# Designing a minibinder against a phage thioredoxin

A tryptophan, displayed on a surface loop, is the most distinctive residue of this binding site. It belongs to the target, a thioredoxin from an unclassified member of the Caudoviricetes. The binder is a 74-residue miniprotein that meets it with three helices.

Target sequence: MMKLNDKNFHRALKSQRLVVMFSAAWAGPCNLVRPTYDEASEGLKDKAVFAEFDVDDNPSIPETYGVRALPTFILFEGGVPVTVKAGAIPAEAIKEMVDPPAPTKGKKAKR

Starting binder: SLFDLDPDPKTKEELYDYFARLIDRLFTADAEEVYEFRMLQREAFKRFGFSPEEKRAFRERLAARSREILRRLQ

Predicted complex (target, then binder):
Amino acid sequence: MMKLNDKNFHRALKSQRLVVMFSAAWAGPCNLVRPTYDEASEGLKDKAVFAEFDVDDNPSIPETYGVRALPTFILFEGGVPVTVKAGAIPAEAIKEMVDPPAPTKGKKAKR
Amino acid sequence: SLFDLDPDPKTKEELYDYFARLIDRLFTADAEEVYEFRMLQREAFKRFGFSPEEKRAFRERLAARSREILRRLQ
Repeated sequence: MMKLNDKNFHRALKSQRLVVMFSAAWAGPCNLVRPTYDEASEGLKDKAVFAEFDVDDNPSIPETYGVRALPTFILFEGGVPVTVKAGAIPAEAIKEMVDPPAPTKGKKAKR
Repeated sequence: SLFDLDPDPKTKEELYDYFARLIDRLFTADAEEVYEFRMLQREAFKRFGFSPEEKRAFRERLAARSREILRRLQ
């Protein structure tokens, strides 16, 4: 798992797709979800770069993205935030951020 | 609020005791309560004159408490 701070965050944003878990080491929900996040990232490393940002390392970057809940997961595409999820979410929700179910619009549209 | 203030801590150790008592409640806290915990911690560090090393040590003590609670829940 890549660890982000103020010195490397903007370089990480150059990734085509980057998922960041904003966290704090003392926050119980972060510690609860971290094993799930680590495991999901291994199965999804071909879909996005996965990283963690400790909000205590720098307050400005979390503020810039409106992060108040911990954990908060943000998907960045081309450096732009496109999806936000908050809380100790299940593995399926993490997966769906970067690998959403295929739309069925072709079949649904005839209805 | 989750964080209605108790007696004013006078020492860094009393400050730790105050925040440590709140750690298990953060497992079920909403976003505003988590943010309040962060802001109170930062204000306390300023008021008590924490060095960068002291901030890291304080946060690691809280993290160890959080991990201990999590271990007991499992």

The structures and binding effects described here may be plausible, but all are computed and none is measured.

In the starting model, binder residues Leu26, Val34, Phe37, Arg38 and Ser66 surround the tryptophan, target Trp26. Binder helix 2 also lies along the target loop containing Arg68, Ala69 and Leu70.

Each mutant is made from the incumbent, the best design so far, and is compared with it. Changes always refer to the binder, and they carry forward only when the mutant becomes the incumbent.

## Around the tryptophan loop

What happens when F27G and A31D are made together?

Prediction: The modelled interaction gets much weaker. Binder Phe27, on helix 1, rests against target Gly28, whereas glycine in its place makes no lasting contact. Binder Asp31 still meets target Ala69, as alanine did, and binder Ile23 gains contact with Trp26. The missing ring is the likelier cause, although this pair does not separate the changes.

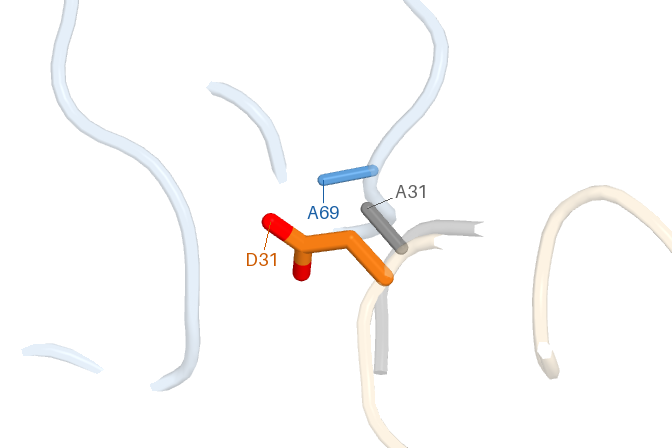
A31D beside target Ala69, with the old side chain in gray, the new one in orange and the target in blue. In every panel, a dashed line is a polar contact in that particular model; some don't hold up in repeat predictions, and the text doesn't count them.

How does a mutant with R38V, L62N and S66G fare?

Prediction: Its predicted affinity is far lower. In the incumbent, Arg38 lies against target Trp26 and Val55, Leu62 grazes Trp26, and Ser66 hydrogen-bonds to the Trp26 backbone and to target Asn31. The mutant docks differently, with Val38 on target Pro81 and the other new residues brushing target Val80. Stripping several supports from around the tryptophan probably undermines the original pose.

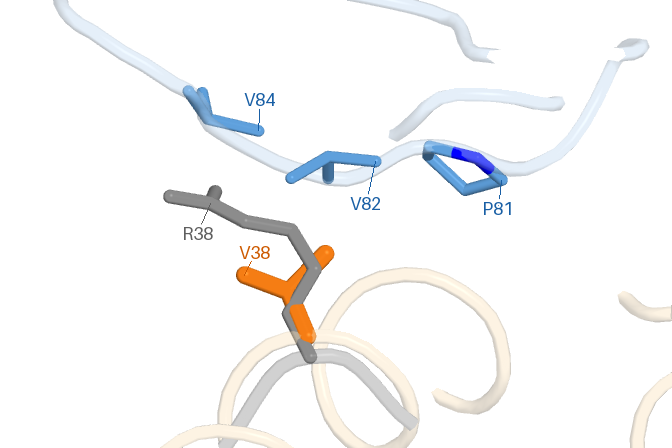
R38V, with the old binder laid onto the new pose, near target Pro81, Val82 and Val84.

What follows from pairing Q41L with A63K?

Prediction: The modelled interface deteriorates sharply. Binder Leu41 only skims target Trp26, as glutamine did, and binder Lys63 keeps alanine's contact with target Ala25. These contacts do not explain the loss.

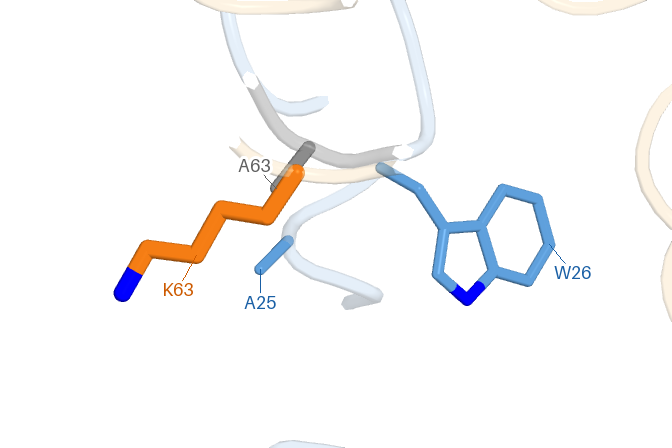
A63K beside target Ala25 and Trp26.

What does R67I do alone?

Prediction: Predicted affinity decreases. Binder Arg67, on helix 3, hardly reaches target Asn31. Isoleucine settles against it, but neighbouring binder Ser66 loses its hydrogen bond to the Trp26 backbone. A nonpolar contact with a polar amide seems a poor exchange for that bond.

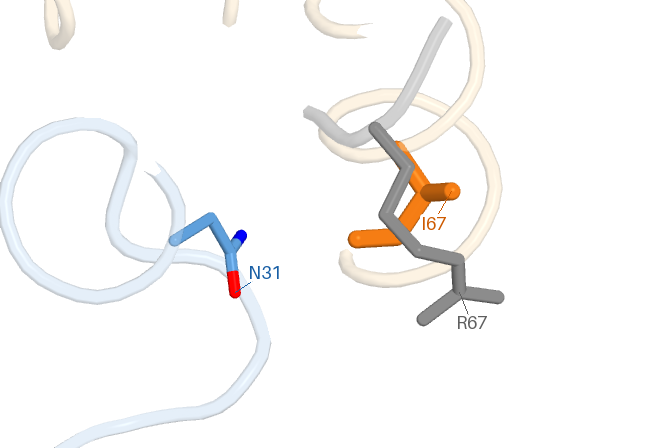
R67I beside target Asn31.

What is the effect of F27Q?

Prediction: Predicted affinity is much lower. Glutamine only brushes target Trp26, Gly28 and Pro29, where phenylalanine sat against Gly28. Glycine has no side chain, so it leaves backbone exposed for a flat ring to cover, a job that a flexible, polar side chain probably does poorly. This single change shows that binder Phe27 matters in the model.

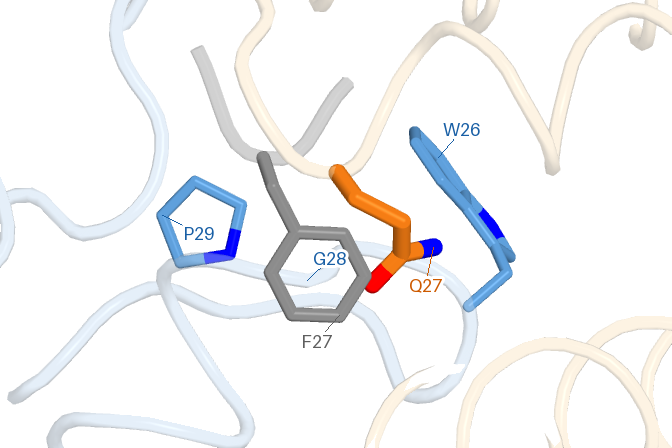
F27Q with target Trp26, Gly28 and Pro29.

How do F27A, R59A and A63V act in combination?

Prediction: The modelled interaction gets far weaker. The mutant cannot be placed reliably on the target, so its contacts are unknown. It gives up the Phe27 ring and the salt bridge from binder Arg59 to target Asp56, while adding bulk at the position that faced target Ala25. Any of these could contribute.

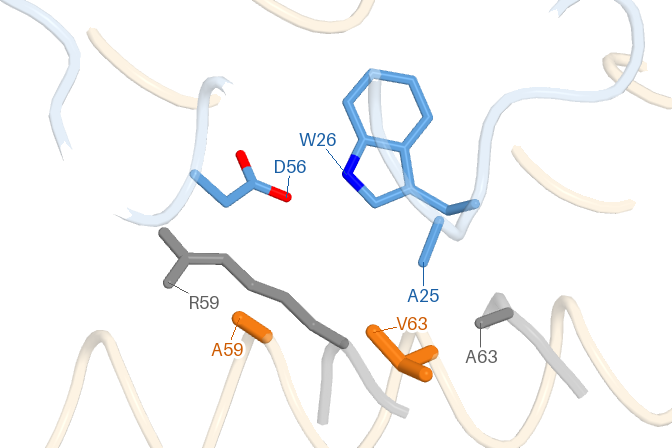
R59A and A63V with target Ala25, Trp26 and Asp56.

What comes of I23L together with F27G?

Prediction: There is a large decrease in predicted affinity. Binder residue 23 only grazes target Trp26 in either form. Gly27 loses the contact with target Gly28, and binder Leu26 no longer rests on Trp26. The result fits the earlier losses without Phe27, though I23L may play a part.

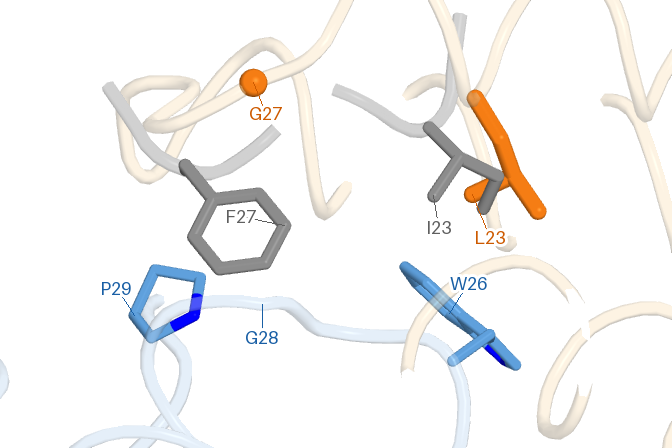
F27G and I23L near target Trp26, Gly28 and Pro29.

## The tryptophan and its flanking helices

What does Q41M do?

Prediction: Predicted affinity increases. Binder Gln41 scarcely reaches target Trp26, while methionine lies against it. A flexible, nonpolar side chain can mould itself to an indole ring, which plausibly explains the gain. Being nonpolar may not suffice, since leucine here, tried alongside A63K, made only glancing contact. Elsewhere, binder Arg59 gains contact with Trp26 and binder Arg42 leaves target Pro59. This mutant becomes the incumbent.

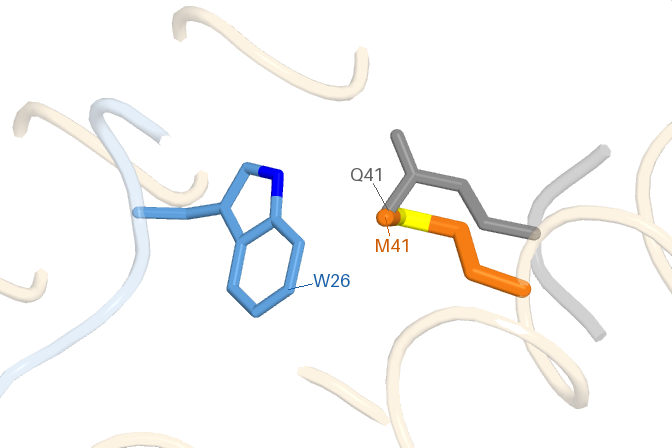
Q41M beside target Trp26.

What happens with R38W, R42A and R59H?

Prediction: The modelled interface improves. Binder Trp38 keeps arginine's contacts with target Trp26 and Val55, extends to target Pro59 and Leu70, and hydrogen-bonds to target Asp56. Binder Ala42 drops a faint contact with target Glu63, and binder His59 stays against Trp26 and Asp56 without the salt bridge.

Nearby, binder Ala31 gains a backbone-to-backbone hydrogen bond with target Leu70, binder Tyr35 meets target Ala69, and binder Leu62 meets Trp26. The salt bridge from binder Glu32 to target Arg68 disappears. An aromatic ring at 38 may suit this largely nonpolar patch, but its share is not isolated. All three changes carry forward.

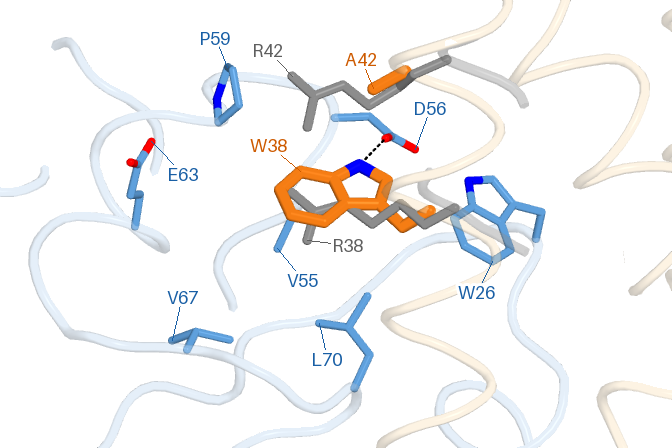
R38W and R42A among target Trp26, Val55, Asp56, Pro59, Glu63 and Leu70.

How does the design respond to L26I, S66A and L70I?

Prediction: Predicted affinity decreases steeply. Binder Ile26 loses leucine's contact with target Trp26, and binder His59 also comes away from that residue. Binder Ala66 still touches Trp26 but has no hydroxyl to bond with its backbone or with target Asn31. Binder Ile70 meets Asn31 more fully than leucine did, which apparently cannot offset the losses around the tryptophan.

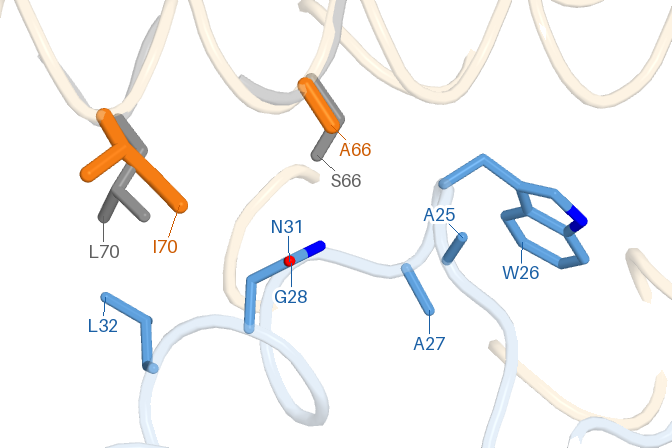
S66A and L70I with target Ala25 through Gly28, Asn31 and Leu32.

What is the result of W38Y with A42R?

Prediction: The modelled interaction gets stronger. Binder Tyr38 keeps contact with target Trp26, Val55 and Leu70, and hydrogen-bonds to the Val55 backbone instead of to Asp56. It no longer reaches target Pro59, but the restored binder Arg42 covers that proline and forms a salt bridge with target Glu63. Binder Ala31 also gains contact with target Ala86, and binder Tyr35 bonds to the backbone of target Val67. The new residues appear to complement each other, though neither can take sole credit. Both pass into the incumbent.

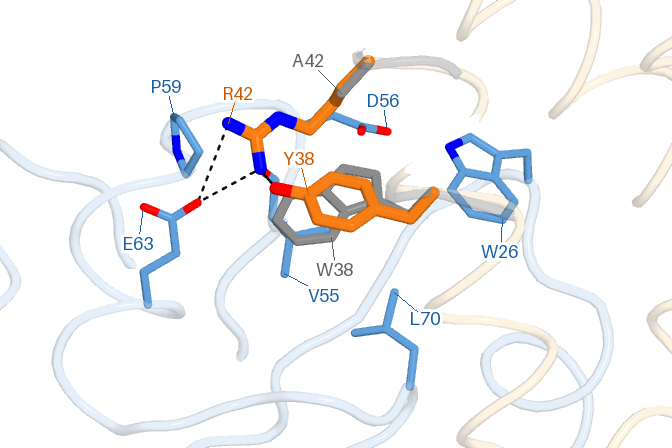
W38Y and A42R with target Trp26, Val55, Asp56, Pro59, Glu63 and Leu70.

## Along binder helix 2

What do Y35F, H59I and I69T do together?

Prediction: Predicted affinity is about the same. Binder Phe35 cannot make tyrosine's hydrogen bond to target Val67, yet still lies along target Val67 through Leu70. Binder Ile59 touches target Asp56 but gives up histidine's hydrogen bond to it and its contact with Trp26. Binder residue 69 has no lasting contact in either form, and binder Leu70 slips from target Asn31. The incumbent stays.

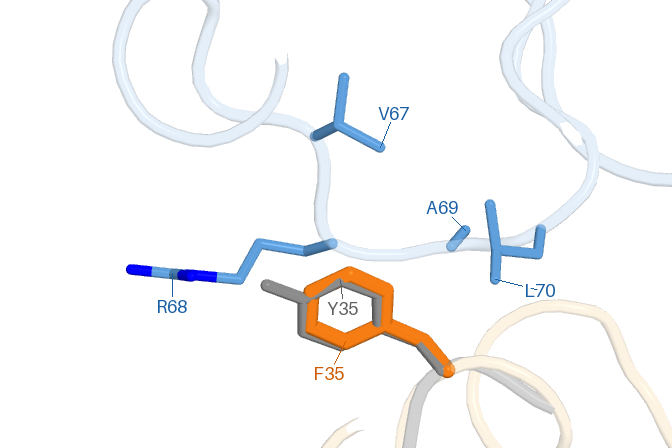
Y35F against target Val67, Arg68, Ala69 and Leu70.

What if Y35F comes with P7A and M39L?

Prediction: The modelled interface is essentially as good as before. Binder positions 7 and 39 do not engage the target steadily, before or after. Phe35 again covers its loop without the hydrogen bond, and the bond from binder Tyr38 to target Val55 also goes, suggesting that neither bond is critical. Nothing carries forward.

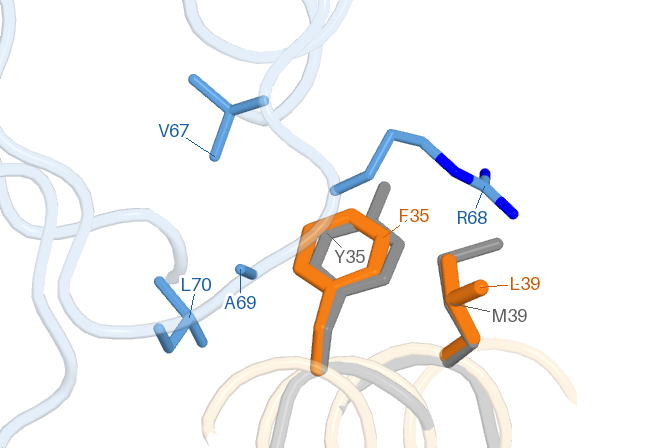
Y35F and M39L, shown with target Val67 through Leu70.

How does F37I with R42S compare?

Prediction: The modelled interaction keeps roughly the same strength. Binder Ile37 takes over phenylalanine's contact with target Trp26, so a ring seems optional there. Binder Ser42 loses both the contact with target Pro59 and the salt bridge to Glu63, and Tyr38 again loses its backbone bond. Unless Ile37 is compensating, Arg42 contributes less than its contacts suggest. The incumbent is retained.

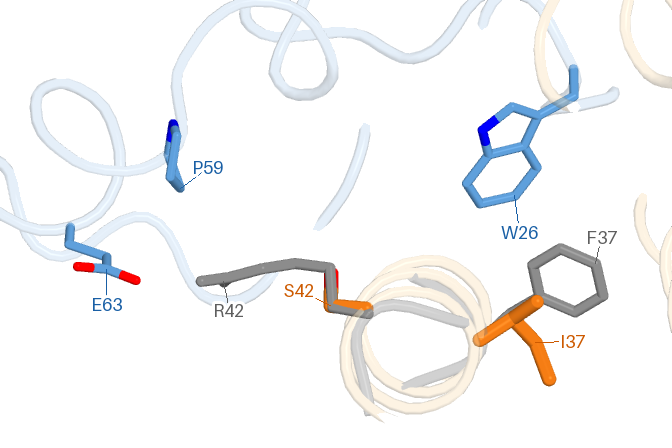
F37I and R42S with target Trp26, Pro59 and Glu63.

Where do I23V, Y35F and R47A leave the design?

Prediction: Predicted affinity holds about level. The shorter binder Val23 only skims target Trp26, where isoleucine made full contact, and binder position 47 has no steady partner either way. Phe35 stays on its loop, while the hydrogen bonds to target Val67 and Val55 are lost. These losses appear tolerable, and the incumbent stands.

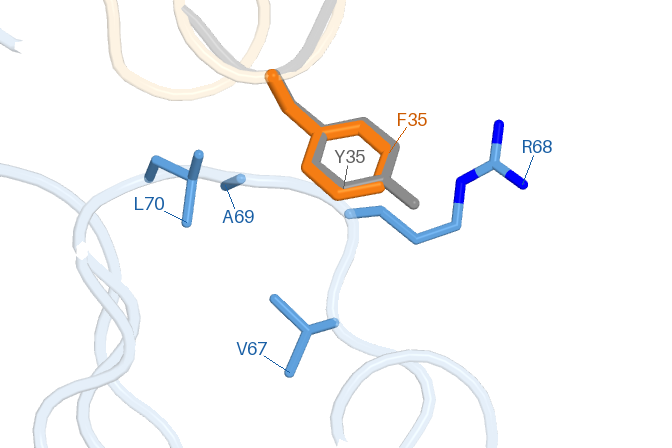
Y35F alongside target Val67, Arg68, Ala69 and Leu70.

## Across the three-helix face

What happens when F27N accompanies Y38H?

Prediction: Predicted affinity is lower. Binder Phe27 now rests on target Gly28 and Leu32, whereas asparagine only brushes these and Pro29. Binder His38 keeps tyrosine's neighbours but moves its hydrogen bond from target Val55 to Asp56, and binder Ser66 loses its bond to target Asn31. Earlier mutants point to the loss of Phe27, although His38 may also matter.

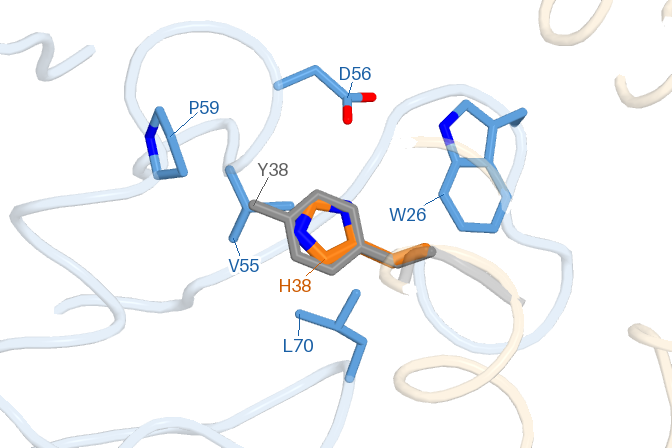
Y38H among target Trp26, Val55, Asp56, Pro59 and Leu70.

What is the outcome of I23M, E32D and S66R?

Prediction: The modelled interface deteriorates greatly. No dependable pose emerges, so only the old contacts offer clues. In the incumbent, Ile23 touches target Trp26, Glu32 touches target Ala69, and Ser66 bonds to the Trp26 backbone and target Asn31. Arginine may be too large for serine's place, but that change is not tested alone.

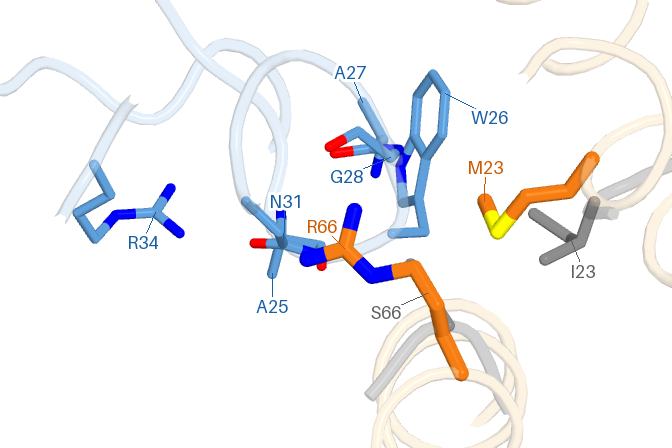
S66R and I23M, with the mutant laid onto the incumbent's pose, near target Ala25 through Gly28, Asn31 and Arg34.

What does Y35F do by itself?

Prediction: Predicted affinity is practically unchanged. The ring still covers target Val67 through Leu70, while the hydrogen bonds from binder positions 35 and 38 to the target backbone disappear. The Tyr35 hydroxyl therefore seems dispensable, perhaps because bonding to the target only repays the cost of leaving water. The incumbent keeps its tyrosine.

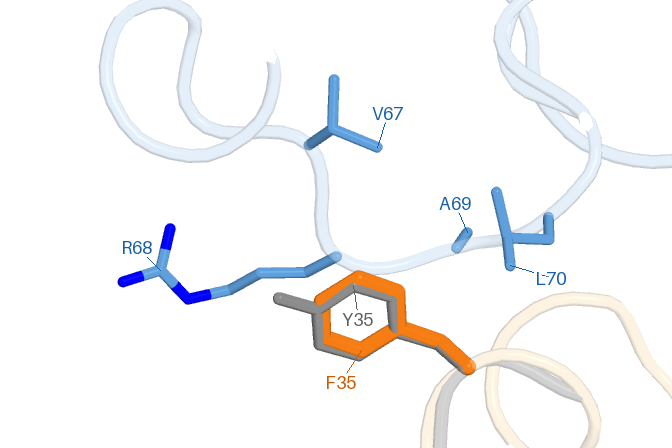
Y35F next to target Val67 through Leu70.

What does H59I do by itself?

Prediction: The modelled interaction is about as strong as before. Isoleucine remains against target Asp56, without histidine's hydrogen bond or its contact with target Trp26. Binder position 59 apparently need not be polar, even beside an aspartate. The change is not adopted.

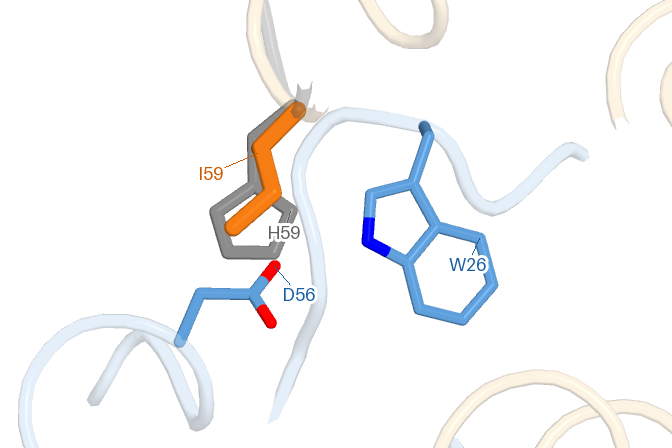
H59I with target Trp26 and Asp56.

## The whole interface

The best design overall carries R38Y, Q41M and R59H, with Arg42 removed and later restored. Its predicted affinity is far higher than that of the starting binder, and its interface is modelled with confidence.

Final binder: SLFDLDPDPKTKEELYDYFARLIDRLFTADAEEVYEFYMLMREAFKRFGFSPEEKRAFHERLAARSREILRRLQ

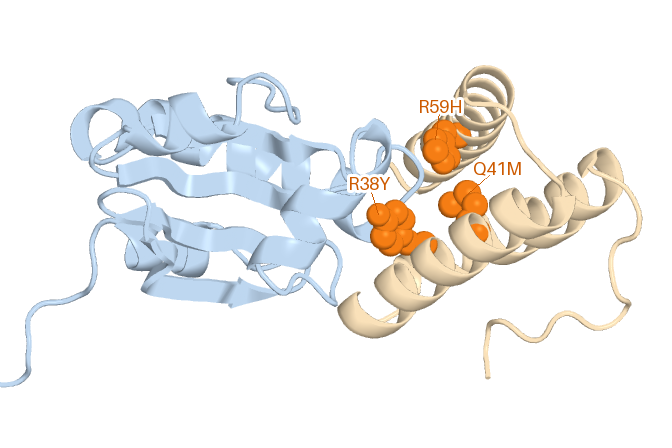
The final complex, with the target in pale blue, the binder in pale orange and side chains that differ from the start as orange spheres.

The predictions favor a binder that encloses target Trp26 in mostly nonpolar side chains, here Ile23, Leu26, Val34, Phe37, Tyr38, Met41, Leu62 and Ala63. Single changes give the clearest support to methionine at 41, against the tryptophan, and phenylalanine at 27, over target Gly28.

Combined changes suggest an aromatic residue at binder position 38, spanning target Trp26, Val55 and Leu70. They also suggest a small hydrogen-bonding residue at 66, where serine reaches the Trp26 backbone and target Asn31. There is more latitude elsewhere in the binder: either tyrosine or phenylalanine serves at 35, histidine or isoleucine serves at 59, and Ile37 with Ser42 is tolerated.

The predictions disfavor small or polar replacements for binder Phe27, isoleucine at 67, and every combination tried that replaces Ser66. Salt bridges appear more negotiable, so the main thing to avoid is giving up close contact with the target's tryptophan loop or the serine hydrogen bonds beside it.